# Mutations in a nanobody against a Gracilibacillus oxidoreductase domain protein

The target was the Gfo/Idh/MocA-like oxidoreductase N-terminal domain-containing protein from Gracilibacillus.

Target sequence, possibly a single domain: MVFQKVAIVGWNQEVNAYISFLKDGLIENVEVIAIYDKDKSMKRVVNYHYPEIPFYHDYKEMMRKETVDAVLSFHPSLLHTR

Starting nanobody and first template, numbered sequentially along the chain: QVQLQESGGGLVQAGGSLRLSCTTSGRTSSIREVSWFRQAPGEEREFVGAIILSSGSTYYADSVKGRFTISRDNAKNTFYLQMNSLKTEDTAVYYCAAEMPLPLFPSALLTYWGQGTQVTVSS

Predicted complex (target, then binder):
Amino acid sequence: MVFQKVAIVGWNQEVNAYISFLKDGLIENVEVIAIYDKDKSMKRVVNYHYPEIPFYHDYKEMMRKETVDAVLSFHPSLLHTR
Amino acid sequence: QVQLQESGGGLVQAGGSLRLSCTTSGRTSSIREVSWFRQAPGEEREFVGAIILSSGSTYYADSVKGRFTISRDNAKNTFYLQMNSLKTEDTAVYYCAAEMPLPLFPSALLTYWGQGTQVTVSS
């Protein structure tokens, strides 16, 4: 079984719902390997709820250190328009 | 799951041309957009251009507009980046990316990335 390694960009309440669905088996073949947020203060919140998932404040550092197959953002990406 | 594989990179002299390919496989029917990005050592990943699958519309960064063209080969799930009039500043690792929505999370955007292919433009 091949797991897609997903990095989450931006922490919010939908992230909690997504991870809950993953843990309940409703989302298959996905592993959340990292959580990034530009707000450094979110590290404490993320580490409390998800101590097993590394938190990053620096996007480039995350992408360099982690083997990321896909990026999941709960805010629409503008990458295709820049 | 979706997988992307870039190919066609290499060494080319300034003023030359090169065509990159991005082959998509897996559950590709939900892909809405395919994009090309590039990253030079020590720099941020830079948007190059994109194609919207529903319309075939293309968009390009100002730095490549008029020199680069994105196209699609529907028969093989392959997307091309045709790079003309290459400059040394085009030297980078080039990545393709596929974007799709998540049905259960309508505000979410899932982006799959390829592993990249090196393009080196020599003077």

Nothing was measured in the laboratory; all structures and effects on binding were a model's predictions.

## Ser35 to Asp

The nanobody's Ser35, in CDR1, had no stable contact with the target and was changed to Asp. The variant scored about level with the template, which was kept. Asp35 found no steady partner either, so its negative charge probably had little to act on.

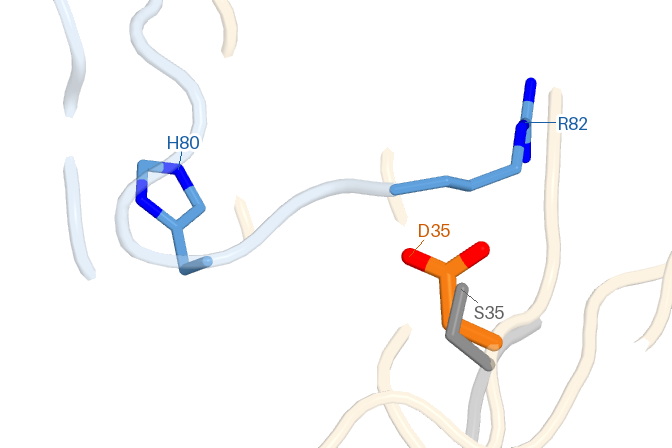
Ser35 to Asp, with the old side chain in gray, the new one in orange and target residues His80 and Arg82 in blue. Only one of the repeated predictions is pictured each time, with dashes for its possible hydrogen bonds; the description keeps to bonds found in a majority of the models.

## Thr111 to Ile

Thr111 in CDR3, whose backbone hydrogen-bonded to that of Val71 in a target strand, became Ile. By the model, binding was about as likely as before, and the template stayed. Ile111 kept the bond, which needs no particular side chain, and added packing against target Leu79 without evident benefit.

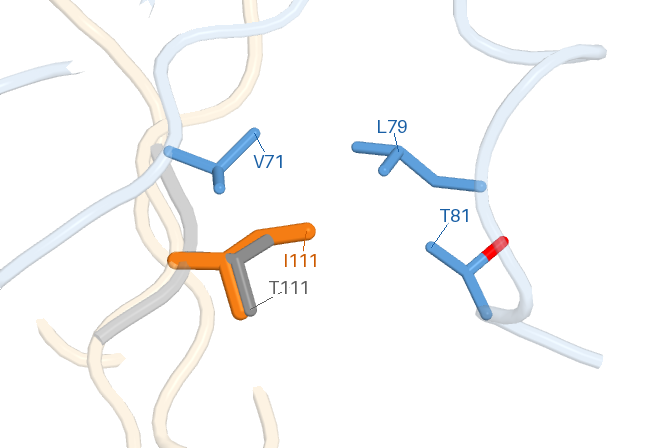
Thr111 to Ile, with target Val71, Leu79 and Thr81.

## Ser107 to Phe and Thr111 to Phe

Phe replaced both Ser107, a CDR3 residue hydrogen-bonded to target Glu14, and Thr111, the backbone partner of target Val71. The pair scored much like the template and was not carried forward.

Phe107 lost the hydrogen bond and only grazed target Ser73, Phe74 and Pro76. Phe111 kept its backbone bond and also packed against Val71. Elsewhere, nanobody Phe105 reached target Glu14, and Trp113 met target Met63 and Val68. Gains may have offset losses, or neither may have mattered much.

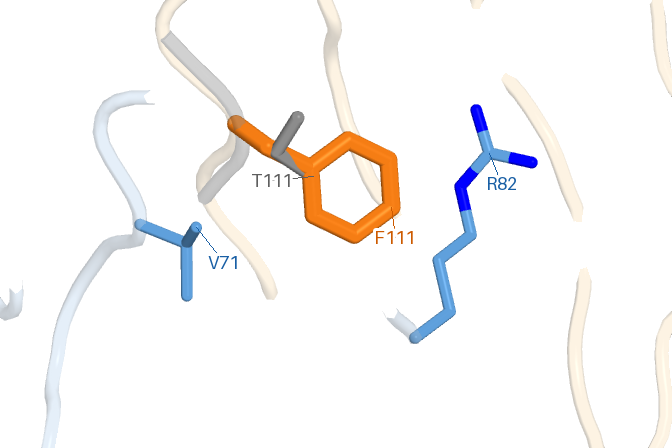
Thr111 to Phe, with target Val71 and Arg82.

## Ala108 to Val and Leu109 to Phe

In CDR3, Ala108 rested against target Phe74, and Leu109 shared a backbone hydrogen bond with target Ser73. With Val and Phe in their respective places, the variant scored below the template and was set aside. The model could not place it on the target with confidence. The larger side chains may have crowded this stretch, but neither could be blamed individually.

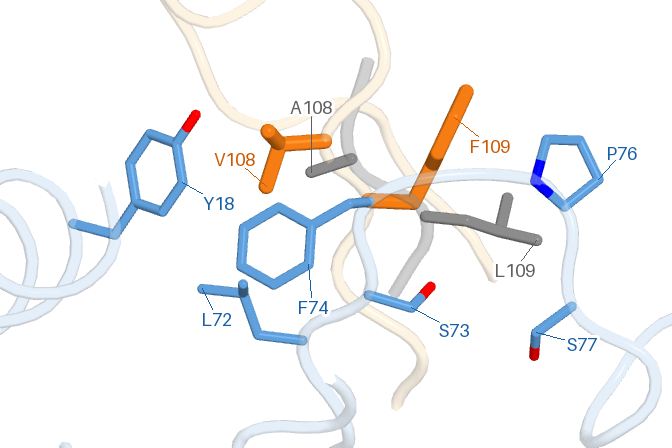
Ala108 to Val and Leu109 to Phe, with target Tyr18, Leu72, Ser73, Phe74, Pro76 and Ser77.

## Leu110 to Ile

Leu110 in CDR3, which lay against Leu72 in a target strand, was exchanged for its isomer Ile. This variant was more likely to bind, by the model, and became the template.

Ile110 touched target Ala70 as well as Leu72. Alternate residues of a strand point the same way, so these two can offer one hydrophobic surface. Ile branches closer to the backbone than Leu and favors an extended conformation, which may have helped it span that surface while its neighbors hydrogen-bonded to the strand.

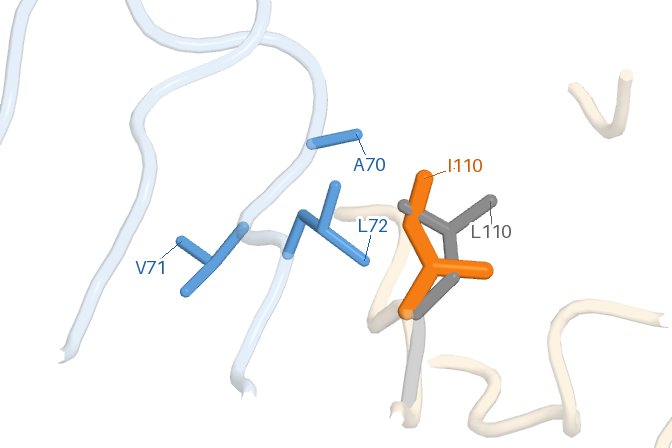
Leu110 to Ile, with target Ala70, Val71 and Leu72.

## Ser107 to Asn

Ser107, still hydrogen-bonded to Glu14 in a target helix, was changed to Asn. The result was roughly a tie, leaving the template in place. Asn107 lost the bond and merely brushed target Ser73, Phe74 and Pro76, suggesting that the bond contributed little.

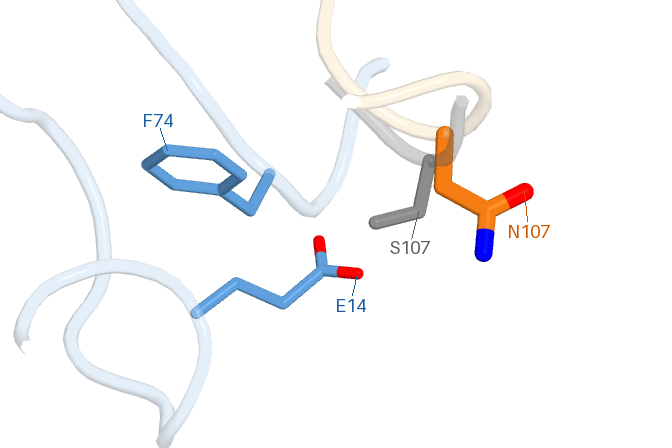
Ser107 to Asn, with target Glu14 and Phe74.

## Phe105 to Asn

Phe105 in CDR3 sat among the target's helical residues Glu14, Ala17, Tyr18 and Phe21 and its loop residue Phe74. Mutation to Asn made the nanobody far less likely to bind, by the model, and was not kept. No reliable bound arrangement emerged. A small polar amide was presumably a poor substitute for a ring in such aromatic surroundings.

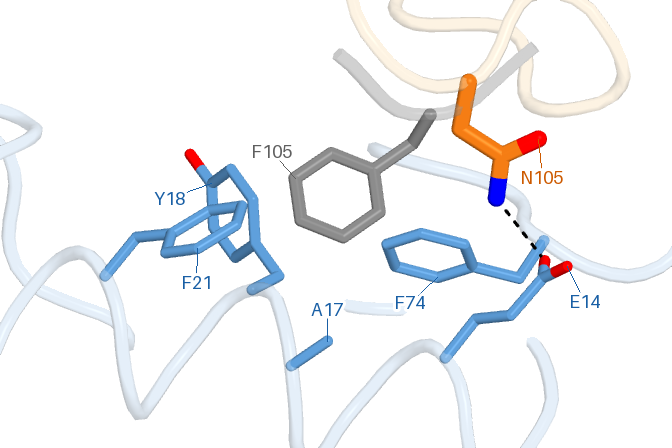
Phe105 to Asn, with target Glu14, Ala17, Tyr18, Phe21 and Phe74.

## Ser107 to Lys and Ile110 to Leu

Ser107, the partner of target Glu14, became Lys, while Ile110, lying across target Ala70 and Leu72, returned to Leu. The variant scored far below the template and was dropped.

Lys107 formed no salt bridge with Glu14 and only skimmed target Ser73, Phe74 and Pro76. Leu110 lost the Ala70 contact. Undoing the earlier gain probably explained part of the fall. Lys may have added a cost of its own, although Asn had given up the same hydrogen bond harmlessly.

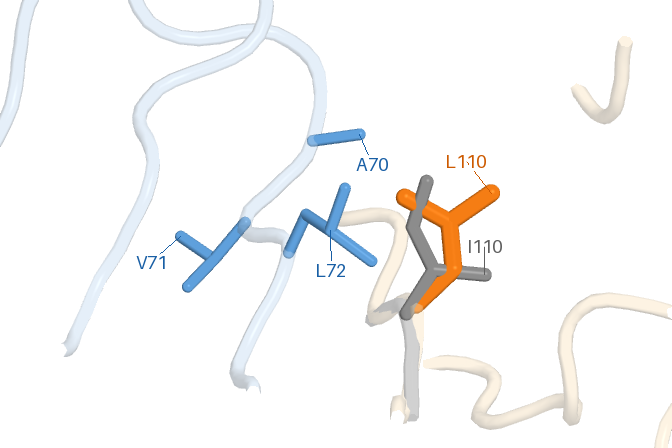
Ile110 to Leu, with target Ala70, Val71 and Leu72.

## Phe105 to Val

Val replaced Phe105, whose ring contacted target Glu14, Ala17, Tyr18, Phe21 and Phe74. Predicted binding became far less likely, so the template kept Phe.

Val105 no longer reached Ala17 or Tyr18. A new hydrogen bond from nanobody Tyr59 to target Arg82 and packing of Leu104 against target Ile27 did not compensate. Hydrophobic character alone was apparently not enough at position 105.

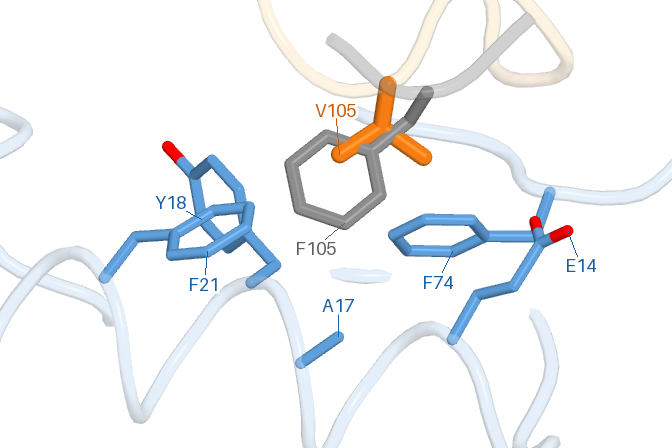
Phe105 to Val, with target Glu14, Ala17, Tyr18, Phe21 and Phe74.

## Leu102 to Glu and Thr111 to Val

Leu102 in CDR3, which touched target Tyr18 and Leu72, became Glu, and Thr111, backbone-bonded to target Val71, became Val. Together they scored above the template, and both were carried forward alongside Ile110.

Glu102 retained only the Leu72 contact, Val111 kept the backbone bond, and nanobody Leu104 shifted from target Phe21 to Ile27. These contacts did not explain the gain. Val, which swaps Thr's hydroxyl for a methyl, may have suited the hydrophobic strand, but Ile there had made no clear difference, and neither mutation was tried alone.

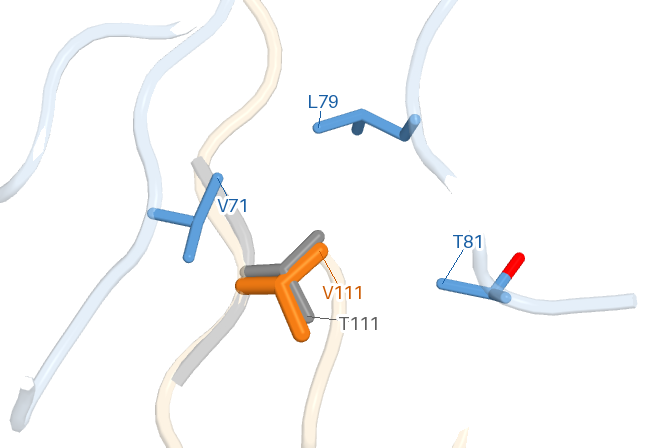
Thr111 to Val, with target Val71, Leu79 and Thr81.

## Phe105 to Asn and Val111 to Thr

Phe105, now against target Ala17, Tyr18, Phe21 and Phe74, was changed to Asn, and Val111, paired with target Val71, went back to Thr. This combination scored far below the template and was discarded.

Asn105 hydrogen-bonded to target Glu14 but packed only against Phe74. Thr111 kept the backbone bond, while nanobody Leu104 regained target Phe21 and Leu109 lost target Pro76. Given the earlier result for Asn alone, the missing ring was the likeliest cause.

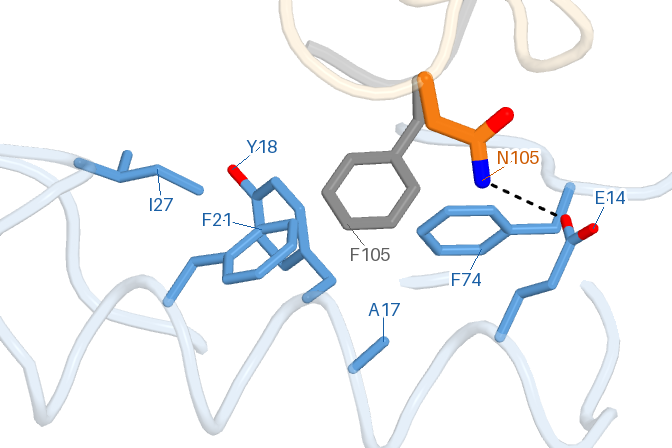
Phe105 to Asn, with target Glu14, Ala17, Tyr18, Phe21, Ile27 and Phe74.

## Phe105 to Leu and Ile110 to Val

Leu took the place of Phe105 in the target's aromatic patch, and Val that of Ile110 over target Ala70 and Leu72. By the model, the variant was far less likely to bind, and the template stood.

Leu105 touched target Glu14, Tyr18, Phe21 and Phe74 but not Ala17, and Val110 lost Ala70. Nanobody Gln1 gained target Val30, Leu104 gained target Phe21 and Leu26, and Leu109 lost target Leu79. Both mutations removed hydrophobic bulk, so either could have loosened the fit.

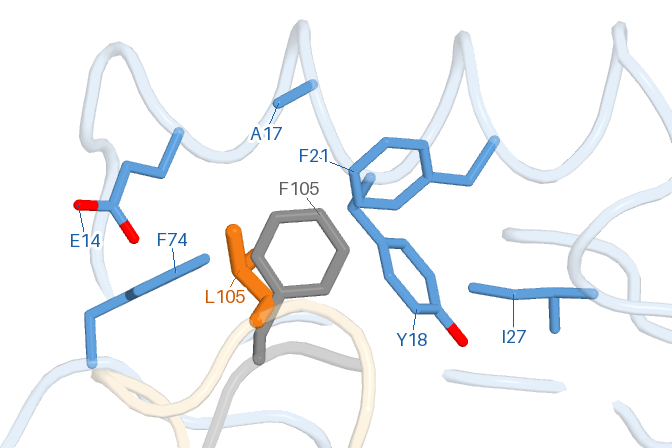
Phe105 to Leu, with target Glu14, Ala17, Tyr18, Phe21, Ile27 and Phe74.

## Ser35 to Phe and Leu109 to His

Ser35, in glancing contact with target Arg82, became Phe. Leu109, which bonded to the backbone of target Ser73 and now lay against its loop residues Pro76 and Leu79, became His. The variant scored far below the template and was not kept.

Phe35 scarcely reached target His80. His109 held the backbone bond but packed against target Ser73 and Leu78 instead, and the salt bridge from nanobody Glu33 to target Arg82 disappeared. Either the more polar residue at 109 or the added bulk in CDR1 could have been responsible.

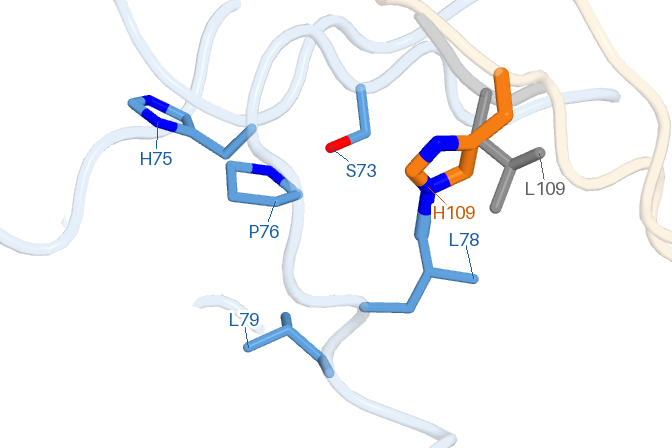
Leu109 to His, with target Ser73, His75, Pro76, Leu78 and Leu79.

## Ile52 to Arg and Phe105 to Asn

Ile52 in CDR2, which had no lasting target contact, became Arg, while Phe105 in the target's aromatic patch became Asn. The model rated binding far less likely, and neither mutation was retained. Arg52 found no steady partner, and Asn105 held only target Phe74, although nanobody Trp113 picked up target Met63. Losing the ring was probably enough to account for the result.

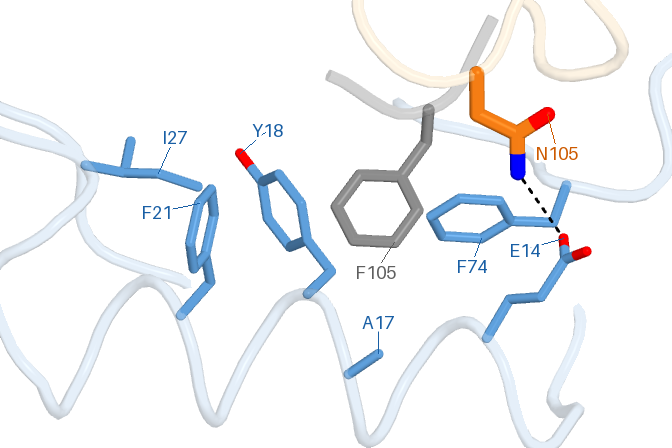
Phe105 to Asn, with target Glu14, Ala17, Tyr18, Phe21, Ile27 and Phe74.

## Ser35 to Gln and Val111 to Ser

Gln replaced Ser35 at the fringe of target Arg82, and Ser replaced Val111, the backbone partner of target Val71. The variant scored below the template, which stayed.

Both positions kept their contacts, which therefore offered no explanation. Ser favors strands less than Thr, Val, Ile or Phe do and might have made the pairing less stable, though an effect of Gln35 could not be excluded.

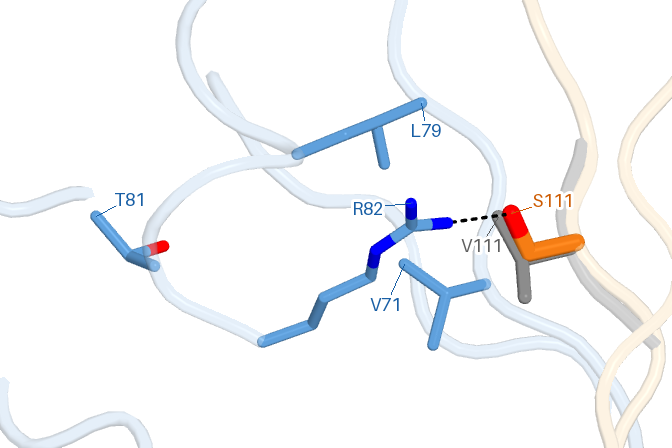
Val111 to Ser, with target Val71, Leu79, Thr81 and Arg82.

## Phe105 to Asn on the Glu102 and Val111 template

Phe105, contacting target Ala17, Tyr18, Phe21 and Phe74, was mutated to Asn with no accompanying change. It scored far below the template and was set aside. Only the Phe74 contact survived. This mutation alone thus produced a large drop on this template too, probably through lost aromatic packing.

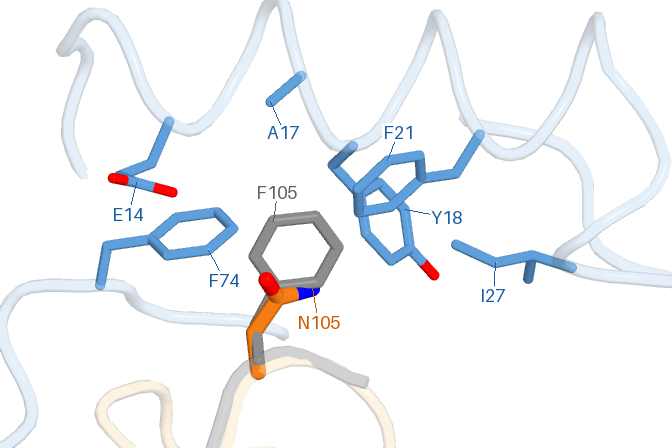
Phe105 to Asn, with target Glu14, Ala17, Tyr18, Phe21, Ile27 and Phe74.

## Phe105 to Ile and Leu109 to Phe

Phe105 in the target's aromatic patch became Ile, and Leu109, beside target Ser73, Pro76 and Leu79, became Phe. Binding was far less likely, by the model, and the template was unchanged.

Ile105 touched all the ring's partners plus target Glu14, and nanobody Leu104 gained target Phe21 and Leu26. Phe109 kept its backbone bond but lost Pro76 and Leu79. That loss may have mattered, and Ile may have reached the same residues without fitting them as a flat ring does.

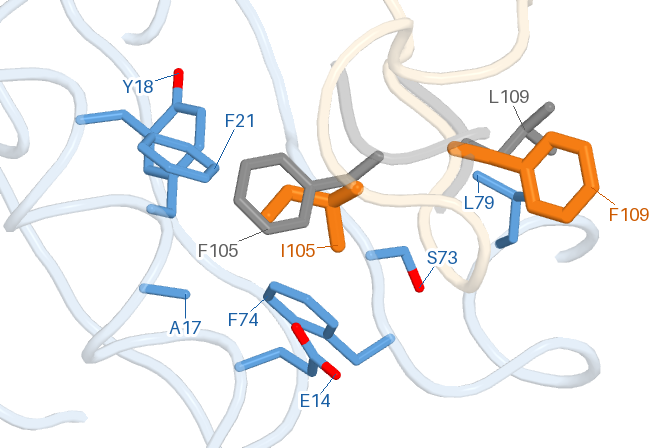
Phe105 to Ile and Leu109 to Phe, with target Glu14, Ala17, Tyr18, Phe21, Ser73, Phe74 and Leu79.

## The final design: Leu102 to Glu, Leu110 to Ile and Thr111 to Val

The best design carried these three CDR3 mutations and scored far above the starting nanobody. Its interface was predicted with moderate confidence.

Final sequence: QVQLQESGGGLVQAGGSLRLSCTTSGRTSSIREVSWFRQAPGEEREFVGAIILSSGSTYYADSVKGRFTISRDNAKNTFYLQMNSLKTEDTAVYYCAAEMPEPLFPSALIVYWGQGTQVTVSS

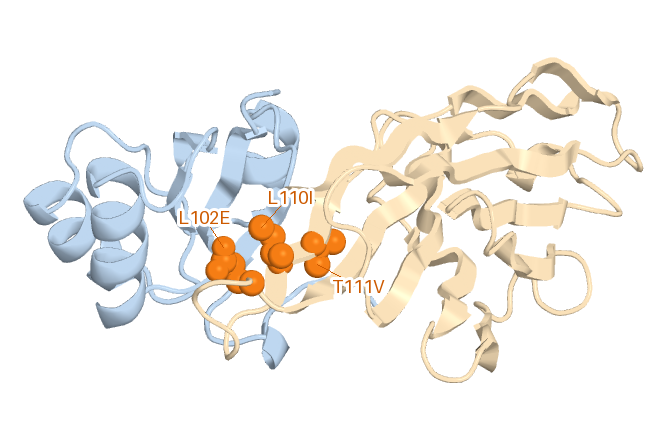
The final complex, with the target in pale blue, the nanobody in pale orange and the side chains that differ from the start as orange spheres.

## What this target wants from a binder

The predictions favored a CDR3 running alongside a target strand, with nanobody Leu109, Val111 and framework Trp113 bonding backbone to backbone with target Ser73, Val71 and Asp69. Within that stretch they preferred Ile at 110, covering target Ala70 and Leu72. Position 111 accepted several strand-forming residues, with Val coming out ahead in company with Glu102. Outside CDR3, nanobody Glu33 and Glu44 formed modelled salt bridges with target Arg82 and Lys60, though neither was varied.

The clearest preference was for Phe at 105, against target Ala17, Tyr18, Phe21 and Phe74. Every variant with a polar or aliphatic residue there scored far below its template. Ala108 and Leu109 also seemed worth keeping, and Lys107 and Ser111 worth avoiding, though that evidence came from paired mutations. Asp35 and Asn107 were tolerated without benefit. Overall, the predictions favored an aromatic ring at 105 and well-fitted hydrophobic side chains along the strand, and extra contacts elsewhere did not make up for losing them.